The target is a response regulator transcription factor from Alteromonadaceae.

Target sequence: MSLSIEQALPSKPTLSFREALSKRENQIAEKILEGLPNKRIASELFISERTVKFHCHNIYRKLEIRSRHALIARYYRDALLQASMNEDRH

Starting antibody Fv (heavy chain H:, light chain L:, each numbered sequentially; target residues take no prefix): VH: EVQLVESGGGLVQPDGSLRLSCAVSGYSVDYLADKNWIRQTPGKGLEWVASVDVDGDTNYNPSVKGRITISRDGSKNTFYLQMNSLRAEDTAVYYCAKAEFILESLVLDVWGQGTLVTVSS VL: DIQLTQSPSSLSASVGDRVTITCRASKSISEYGVNALNWYQQKPGRAPKLLIYAASNLESGVPSRFSGSGSGTHFTLTISSLQPEDFATYYCQQDLDTVLTFGQGTKVEIK

This is the structural model for those sequences.
């Protein structure tokens, strides 16, 4: 048996920060990674735009980042590191 | 320990322009949940004017849209209100305020002392 | 564009009186389990000060004679036993929408 395909670049947040976030926060983080603005996230999750901003604020504080752009950058950095670690094991 | 201090108020002629500044100390302006300008007149009480959030998204009271711009500058730890095409109804005391989350509520928890803008003919 | 209407616009009361101020919203601001209404006190010559958030939660340092209640479109601020230092104007404010709005204020005068 060779490489597992399970670690292809995911459409979801990586494990490294998913455990730091609540279930609702991960739902919102996934929508941010899809490129959705707060208004669309609010309508898709059936919550107010203010509640989306509240969860975004908590996500940024928990991950020690400043913005949604920093979240996206963190996600792809983590995904690349995970792919590199899987490659090294072989 | 967060403090906000307004500056730039004064007398201005109709159709003139003015820029207000809010200097922030004790905290980074980039980490404030919302940066706000609120104005107050004896006739209309408190009126929210504009906000800018941590992602740089701006919101404006419809009554001032197109004439007023809020902005921030993290290098000076300051945010601004640029007011153009000023009218008599813009005469007010202008407050800057920071918003903060207390649980799920976005509250205006720290305010400056206010700066007077007078638009005269 | 959520409009907030306070009543009364002003009142006079004696020390020890129970005072109730109402705030009515043009649309429900109690969506998704959130009461997005805050109350502020403003004394003459001073900036407003937060009293109550999320309709009913007292800010730190606010005396227990203040209380808030309500949901949907109707909210109240109550002062159970009015004190001389409670002379002020009180404002409700909604934070549900990205466009914030205030009530027009209620001036409380002590006889």
């Amino acid at each position: 048996m060779s490489l597992s395909i399970e670690q292809a670049l995911p459409s979801k947040p990586t494990l490294s920060f998913r455990e730091a976030l609540s279930k609702r926060e991960n739902q919102i983080a996934e929508k941010i990674l899809e490129g959705l603005p707060n208004k669309r996230i609010a309508s898709e999750l059936f919550i107010s735009e203010r509640t989306v901003k509240f969860h975004c604020h908590n996500i940024y504080r928990k991950l020690e980042i400043r913005s949604r752009h920093a979240l996206i950058a963190r996600y792809y950095r983590d995904a690349l590191l995970q792919a590199s670690m899987n490659e090294d094991r072989h | 320990e967060v403090q906000l201090v307004e500056s730039g108020g004064g007398l201005v002629q109709p159709d003139g322009s003015l820029r207000l500044s809010c200097a922030v100390s004790g905290y980074s302006v980039d980490y404030l949940a919302d940066k706000n300008w609120i104005r107050q007149t004896p006739g209309k009480g408190l009126e929210w004017v504009a906000s800018v959030d941590v992602d740089g998204d701006t919101n404006y009271n419809p009554s001032v849209k197109g004439r007023i711009t809020i902005s921030r500058d993290g290098s000076k730890n300051t945010f601004y209100l640029q007011m153009n095409s000023l009218r008599a109804e813009d005469t007010a005391v202008y407050y800057c305020a920071k918003a903060e989350f207390i649980l799920e509520s976005l509250v205006l928890d720290v305010w400056g002392q206010g700066t007077l803008v007078t638009v005269s003919s | 564009d959520i409009q907030l209407t306070q009543s009364p616009s002003s009142l006079s009361a004696s020390v020890g009186d129970r005072v109730t101020i109402t705030c009515r919203a043009s649309k429900s601001i109690s969506e998704y389990g959130v009461n997005a209404l805050n109350w502020y006190q403003q004394k003459p010559g001073r900036a407003p000060k937060l009293l109550i958030y999320a309709a009913s939660n007292l800010e730190s340092g606010v005396p227990s004679r203040f209380s808030g209640s309500g949901s949907g479109t109707h909210f109240t601020l109550t002062i159970s036993s009015l004190q001389p230092e409670d002379f002020a104007t009180y404002y409700c404010q909604q934070d549900l929408d990205t466009v914030l709005t205030f009530g027009q204020g209620t001036k409380v005068e002590i006889k």

Every structure here, and every verdict on whether binding rises, falls or holds, is computed rather than measured.

## Candidate 1

Here is what H:Tyr31→Asp, H:Asp55→Phe and L:Thr98→Trp do to the starting design, our first incumbent: they sharply lower predicted affinity. In the incumbent, H:Tyr31 hydrogen-bonds to Arg66, L:Thr98 rests against Glu49, and H:Asp55 hydrogen-bonds to Tyr60 and the Arg68 backbone. The candidate cannot be placed reliably on the target. A phenyl ring cannot make the aspartate's hydrogen bonds, which is one plausible cause.

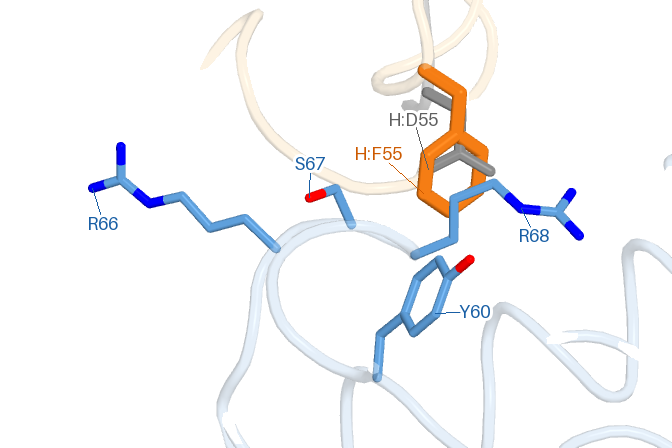
H:Asp55→Phe overlaid on the earlier pose near Tyr60 and Arg68, with the old side chain gray, the new one orange and target residues blue. Dashes in these pictures mark polar contacts in a single prediction; the description keeps to bonds found in a majority of the models.

## Candidate 2

The variant with H:Asp30→Tyr, H:Asp53→Val and H:Leu103→Phe is predicted to bind far worse than the incumbent. It removes the H:Asp30 salt bridge to Arg66 and an acid near Lys53, and enlarges a residue that only grazes Phe54. No dependable binding mode emerges, but losing negative charge beside basic target residues may contribute.

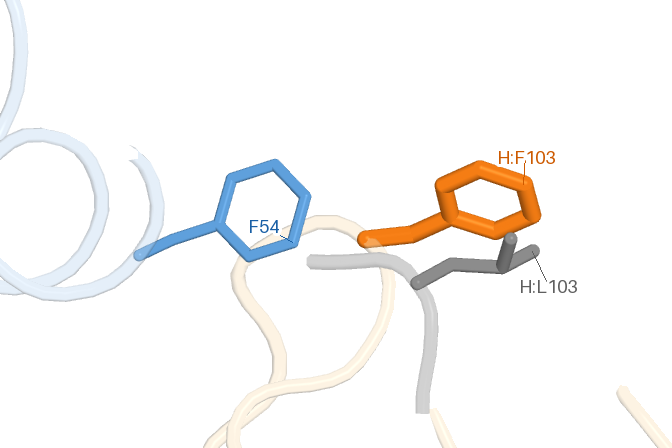
H:Leu103→Phe overlaid on the earlier pose beside Phe54.

## Candidate 3

For this binder, H:Phe101→His, H:Leu103→Asp and L:Leu96→Asp greatly hinder modelled binding. H:Phe101 lies against Lys53, Phe54 and His57, while both leucines sit at the margin of the contact. The new placement is uncertain; making three hydrophobic side chains polar may leave the patch around Phe54 poorly covered.

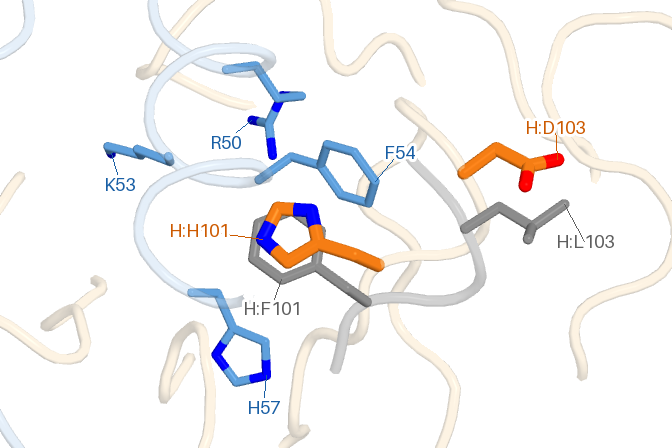
H:Phe101→His and H:Leu103→Asp with Arg50, Lys53, Phe54 and His57.

## Candidate 4

With H:Asp30→Tyr, H:Phe101→Trp and H:Glu104→Arg on the binder, predicted affinity increases, and this becomes the incumbent. H:Trp101, in CDR-H3, keeps the contacts with Lys53, Phe54 and His57, and its larger ring also reaches Arg50. H:Arg104 behaves as the glutamate does, leaning on Phe54 and hydrogen-bonding to Arg50 through its own backbone.

H:Tyr30 gives up the Arg66 salt bridge. Elsewhere, L:Glu31 gains a hydrogen bond to Thr51 and L:Tyr32 leaves Phe46. Broader aromatic contact may explain the gain, though the three changes arrive together.

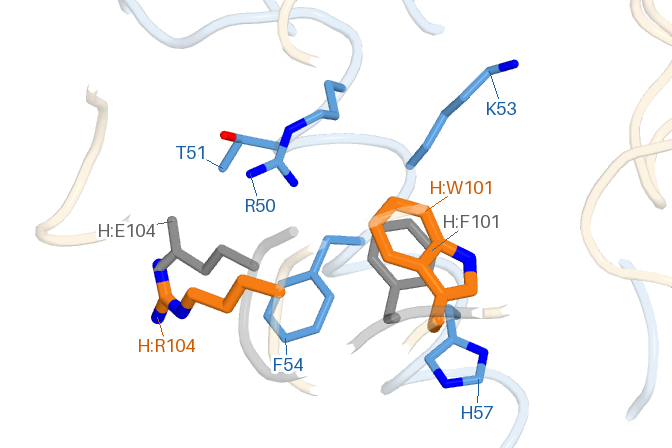
H:Phe101→Trp and H:Glu104→Arg with Arg50, Lys53, Phe54 and His57.

## Candidate 5

Under H:Trp101→Phe and H:Arg104→Glu, computed affinity goes down steeply. These reversions leave H:Tyr30 as the only difference from the start, and the complex has no well-defined arrangement. We infer that the previous gain depends on one or both CDR-H3 residues lying against Phe54.

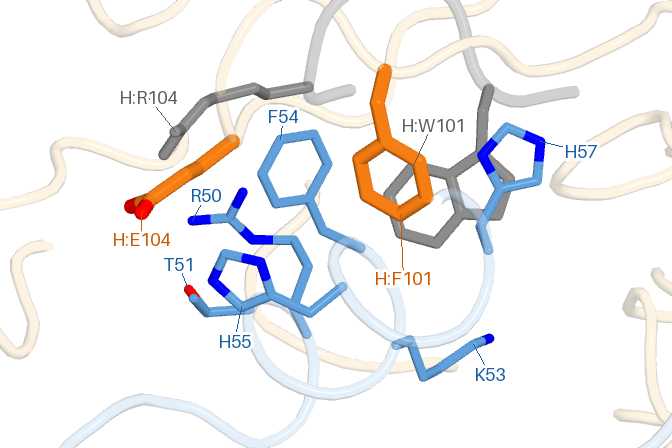
H:Trp101→Phe and H:Arg104→Glu with Arg50, Lys53, Phe54 and His57.

## Candidate 6

If the binder acquires H:Trp101→Ser, H:Ser105→Arg and L:Leu96→Val, the complex is expected to be less stable. H:Ser101 touches Phe54 and hydrogen-bonds to His57, but no longer reaches Arg50 or Lys53. The other two new residues make only glancing contact.

The binder also shifts. H:Tyr31 and H:Ala33 pick up His57, while Arg50 gains a salt bridge with H:Asp34 and loses both its hydrogen bond to H:Arg104 and its salt bridge with L:Asp95. The new contacts apparently do not make up for the missing ring.

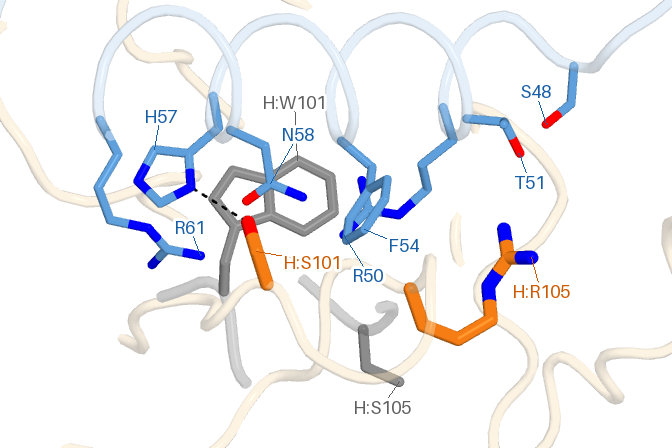
H:Trp101→Ser and H:Ser105→Arg with Arg50, Thr51, Phe54 and His57.

## Candidate 7

Here is what H:Arg104→Glu and L:Asp95→Glu do: they leave predicted affinity about unchanged, so the incumbent stays. Both positions keep their interactions with Arg50, and H:Glu104 still meets Phe54, although the incumbent's salt bridge between H:Asp53 and Lys53 is lost. A backbone hydrogen bond needs no particular side chain, which may explain why H:104 tolerates charge reversal. Read alongside candidate 5, this points to H:Trp101 as the more important residue.

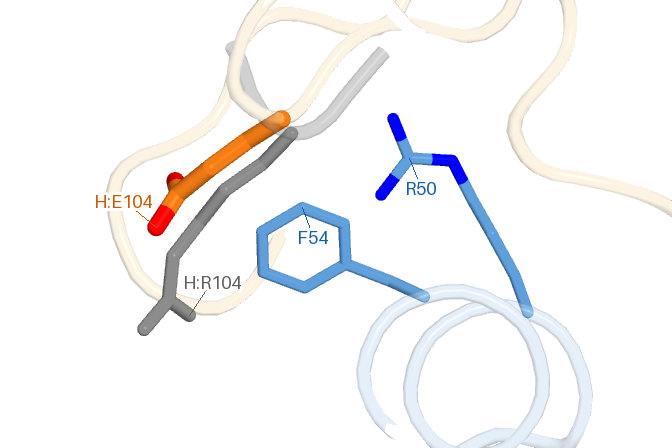
H:Arg104→Glu with Arg50 and Phe54.

## Candidate 8

The variant with H:Tyr31→Met, H:Asp53→Tyr and L:Glu31→Val has far worse computed binding than the incumbent. Before the changes, H:Tyr31 lies against Arg66, H:Asp53 pairs with Lys53, and L:Glu31 hydrogen-bonds to Ser48 and Thr51. Afterwards there is no trustworthy structure to inspect. Tyrosine cannot supply the charge, nor valine the side-chain hydrogen bonds, so either lost acid could matter.

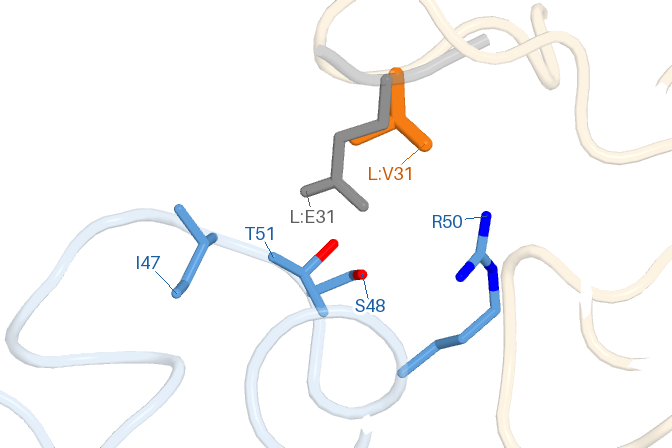
L:Glu31→Val overlaid on the earlier pose near Ser48, Arg50 and Thr51.

## Candidate 9

For this binder, H:Tyr27→Phe and H:Asp53→Glu severely hinder predicted binding. Both look conservative: one removes a hydroxyl from a residue that hydrogen-bonds to Arg66, and the other lengthens the acid paired with Lys53 by one methylene. Yet the candidate finds no convincing position on the target. The Lys53 contact may depend on length as well as charge, but the two changes are not separated here.

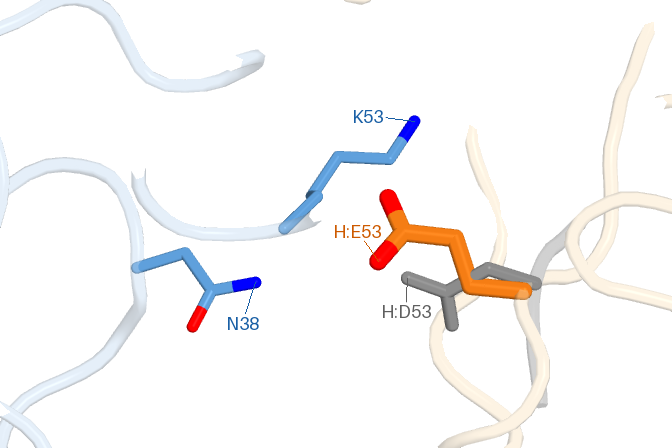
H:Asp53→Glu with Asn38 and Lys53.

## Candidate 10

With H:Tyr27→Trp, H:Asn59→Arg and L:Val34→Leu, modelled affinity roughly matches the incumbent's, and none is kept. H:Trp27 loses the hydrogen bond to Arg66, H:Arg59 gains a salt bridge with Glu49, and L:Leu34 still only brushes Arg50. The gain and loss may cancel, or both may be minor.

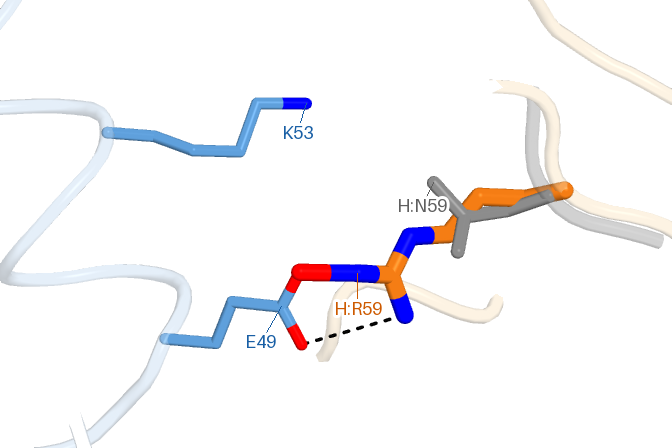
H:Asn59→Arg with Glu49 and Lys53.

## Candidate 11

Under H:Tyr27→Leu, H:Tyr31→Leu and H:Ser105→Asp, predicted affinity holds about steady, and the incumbent remains. H:Leu31 takes over the tyrosine's contact with Arg66, and H:Asp105 stays at the fringe of Arg50 without forming a salt bridge. The hydrogen bond from H:27 again disappears at no evident cost, which makes H:Asp53→Glu the likelier cause of candidate 9's decline.

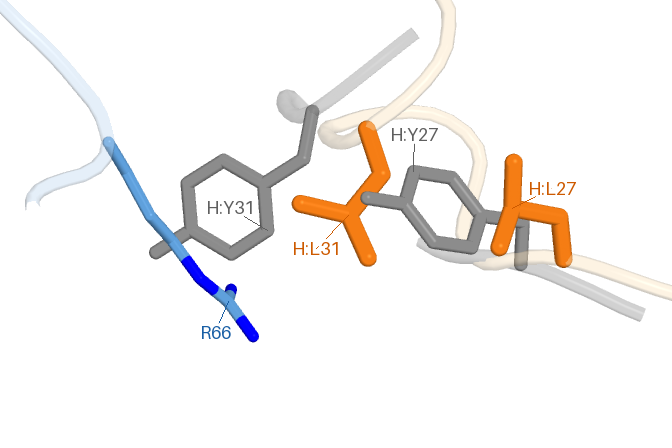
H:Tyr31→Leu and H:Tyr27→Leu with Arg66.

## Candidate 12

If the binder acquires H:Asp53→Glu, L:Asp95→Gln and L:Thr98→Tyr, the complex is expected to be much less stable. The changes lengthen the acid at Lys53, neutralize the salt-bridge partner of Arg50 and put a bulky ring beside Glu49. The resulting geometry is too uncertain to assign contacts. Any of the three could contribute, but both candidates carrying H:Glu53 fare badly.

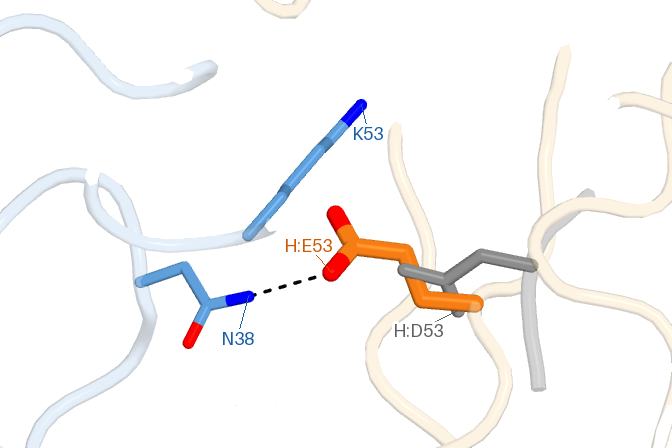
H:Asp53→Glu beside Lys53 and Asn38.

## Candidate 13

Here is what H:Leu103→Phe, H:Arg104→Gln and L:Leu96→Tyr do: they keep computed affinity about level, and are not carried forward. Both new rings remain peripheral, and H:Gln104 preserves the backbone hydrogen bond to Arg50 and the contact with Phe54. L:Ala36 newly meets Arg50, with no clear benefit. Three long side chains of differing charge now appear acceptable at H:104.

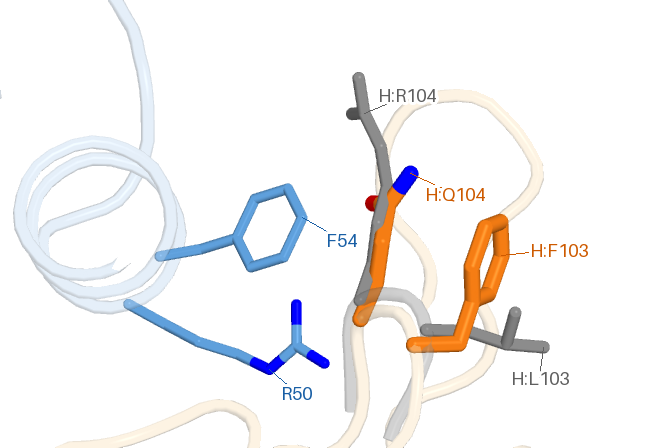
H:Arg104→Gln and H:Leu103→Phe with Arg50 and Phe54.

## Candidate 14

The variant with L:Glu31→Asp and L:Asp95→Glu is predicted to bind better, and it becomes the incumbent. The shorter L:Asp31 gives up a hydrogen bond to the Ser48 backbone, keeps those to the Ser48 and Thr51 side chains, and adds a salt bridge with Arg50. L:Glu95 loses its backbone hydrogen bond to Arg50 but retains the salt bridge, so the arginine now pairs with both acids. Nearby, L:Tyr32 settles against Phe54 and His55.

L:Asp95→Glu also appears in the neutral candidate 7, which suggests that the benefit comes from L:Asp31 or from the pairing.

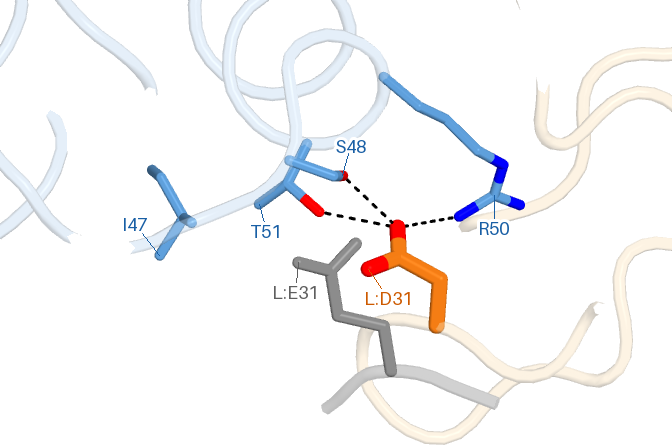
L:Glu31→Asp with Ser48, Arg50 and Thr51.

## Candidate 15

For this binder, H:Tyr31→Asp, H:Ala33→Val and H:Leu103→Gly help modelled binding, and all three pass into a new incumbent. H:Asp31 stays against Arg66 and adds a salt bridge, restoring the kind of pairing lost with H:Asp30. H:Val33 just reaches His57, and H:Gly103 remains marginal to Phe54.

The salt bridge is the most visible explanation, though it is not isolated. The same H:Tyr31→Asp occurs in candidate 1, whose decline may therefore reflect its other changes or its different background.

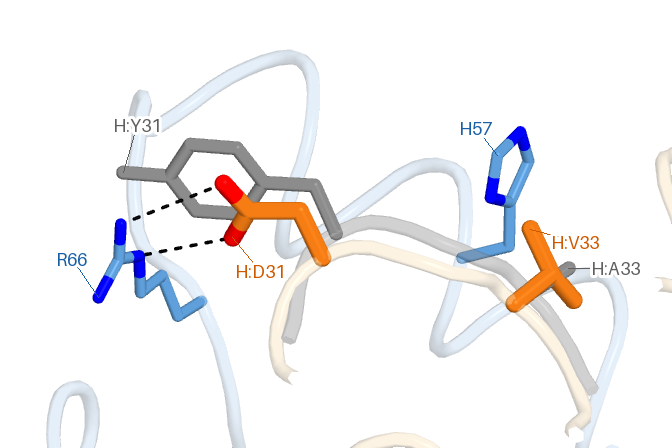
H:Tyr31→Asp and H:Ala33→Val with His57 and Arg66.

## Candidate 16

With H:Asp31→Glu and L:Leu96→Met, predicted affinity is about equal to that of the incumbent, which is retained. The longer acid still pairs with Arg66, perhaps because the flexible arginine accommodates either length. L:Met96 only skims Ser48 and Arg50, and added contacts from L:Asp31 and L:Ala36 to Arg50 bring no evident gain.

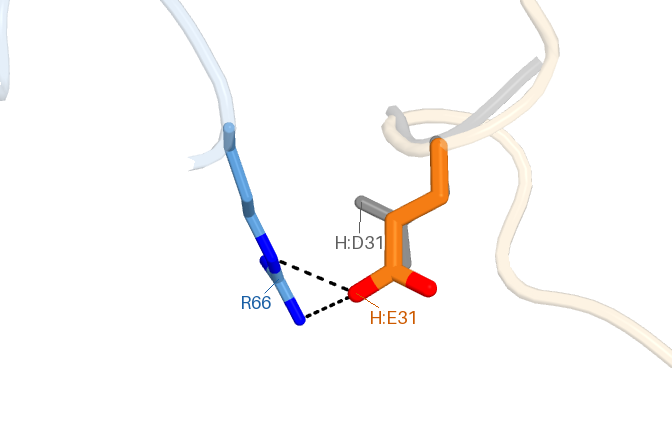
H:Asp31→Glu with Arg66.

## The resulting design

Candidate 15 is the best design overall, with a confidently modelled interface and far better predicted binding than the start. It carries H:Asp30→Tyr, H:Tyr31→Asp, H:Ala33→Val, H:Phe101→Trp, H:Leu103→Gly, H:Glu104→Arg, L:Glu31→Asp and L:Asp95→Glu.

Final sequence: VH: EVQLVESGGGLVQPDGSLRLSCAVSGYSVYDLVDKNWIRQTPGKGLEWVASVDVDGDTNYNPSVKGRITISRDGSKNTFYLQMNSLRAEDTAVYYCAKAEWIGRSLVLDVWGQGTLVTVSS VL: DIQLTQSPSSLSASVGDRVTITCRASKSISDYGVNALNWYQQKPGRAPKLLIYAASNLESGVPSRFSGSGSGTHFTLTISSLQPEDFATYYCQQELDTVLTFGQGTKVEIK

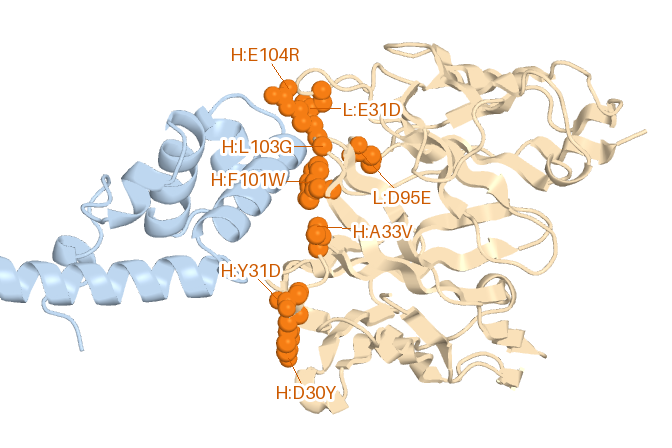
The whole final complex, with the target pale blue, the binder pale orange and side chains that differ from the start as orange spheres.

## What this target wants

The predictions favor an aromatic center surrounded by acids. At the center, they prefer tryptophan at H:101, covering Lys53, Phe54 and His57, with L:Tyr32 against Thr51, Phe54 and His55. H:104 offers its backbone to Arg50 and accepts arginine, glutamate or glutamine.

Around this center, the favored design gives Arg50 two acids, L:Asp31 and L:Glu95, and gives Arg66 an acid at H:31, where either length serves. Lys53 pairs with H:Asp34, and H:Asp55 hydrogen-bonds to Tyr60 and the Arg68 backbone. H:Val54 against Tyr60 and L:Thr98 against Glu49 complete the interface.

The predictions discourage a smaller side chain at H:101, replacing H:Asp53 even with glutamate, removing the acids at H:55, L:31 or L:95, and placing a large ring at L:98. Each warning is inferred from changes made in combination. Extra bulk at the peripheral positions H:103, L:34 and L:96 shows no predicted benefit.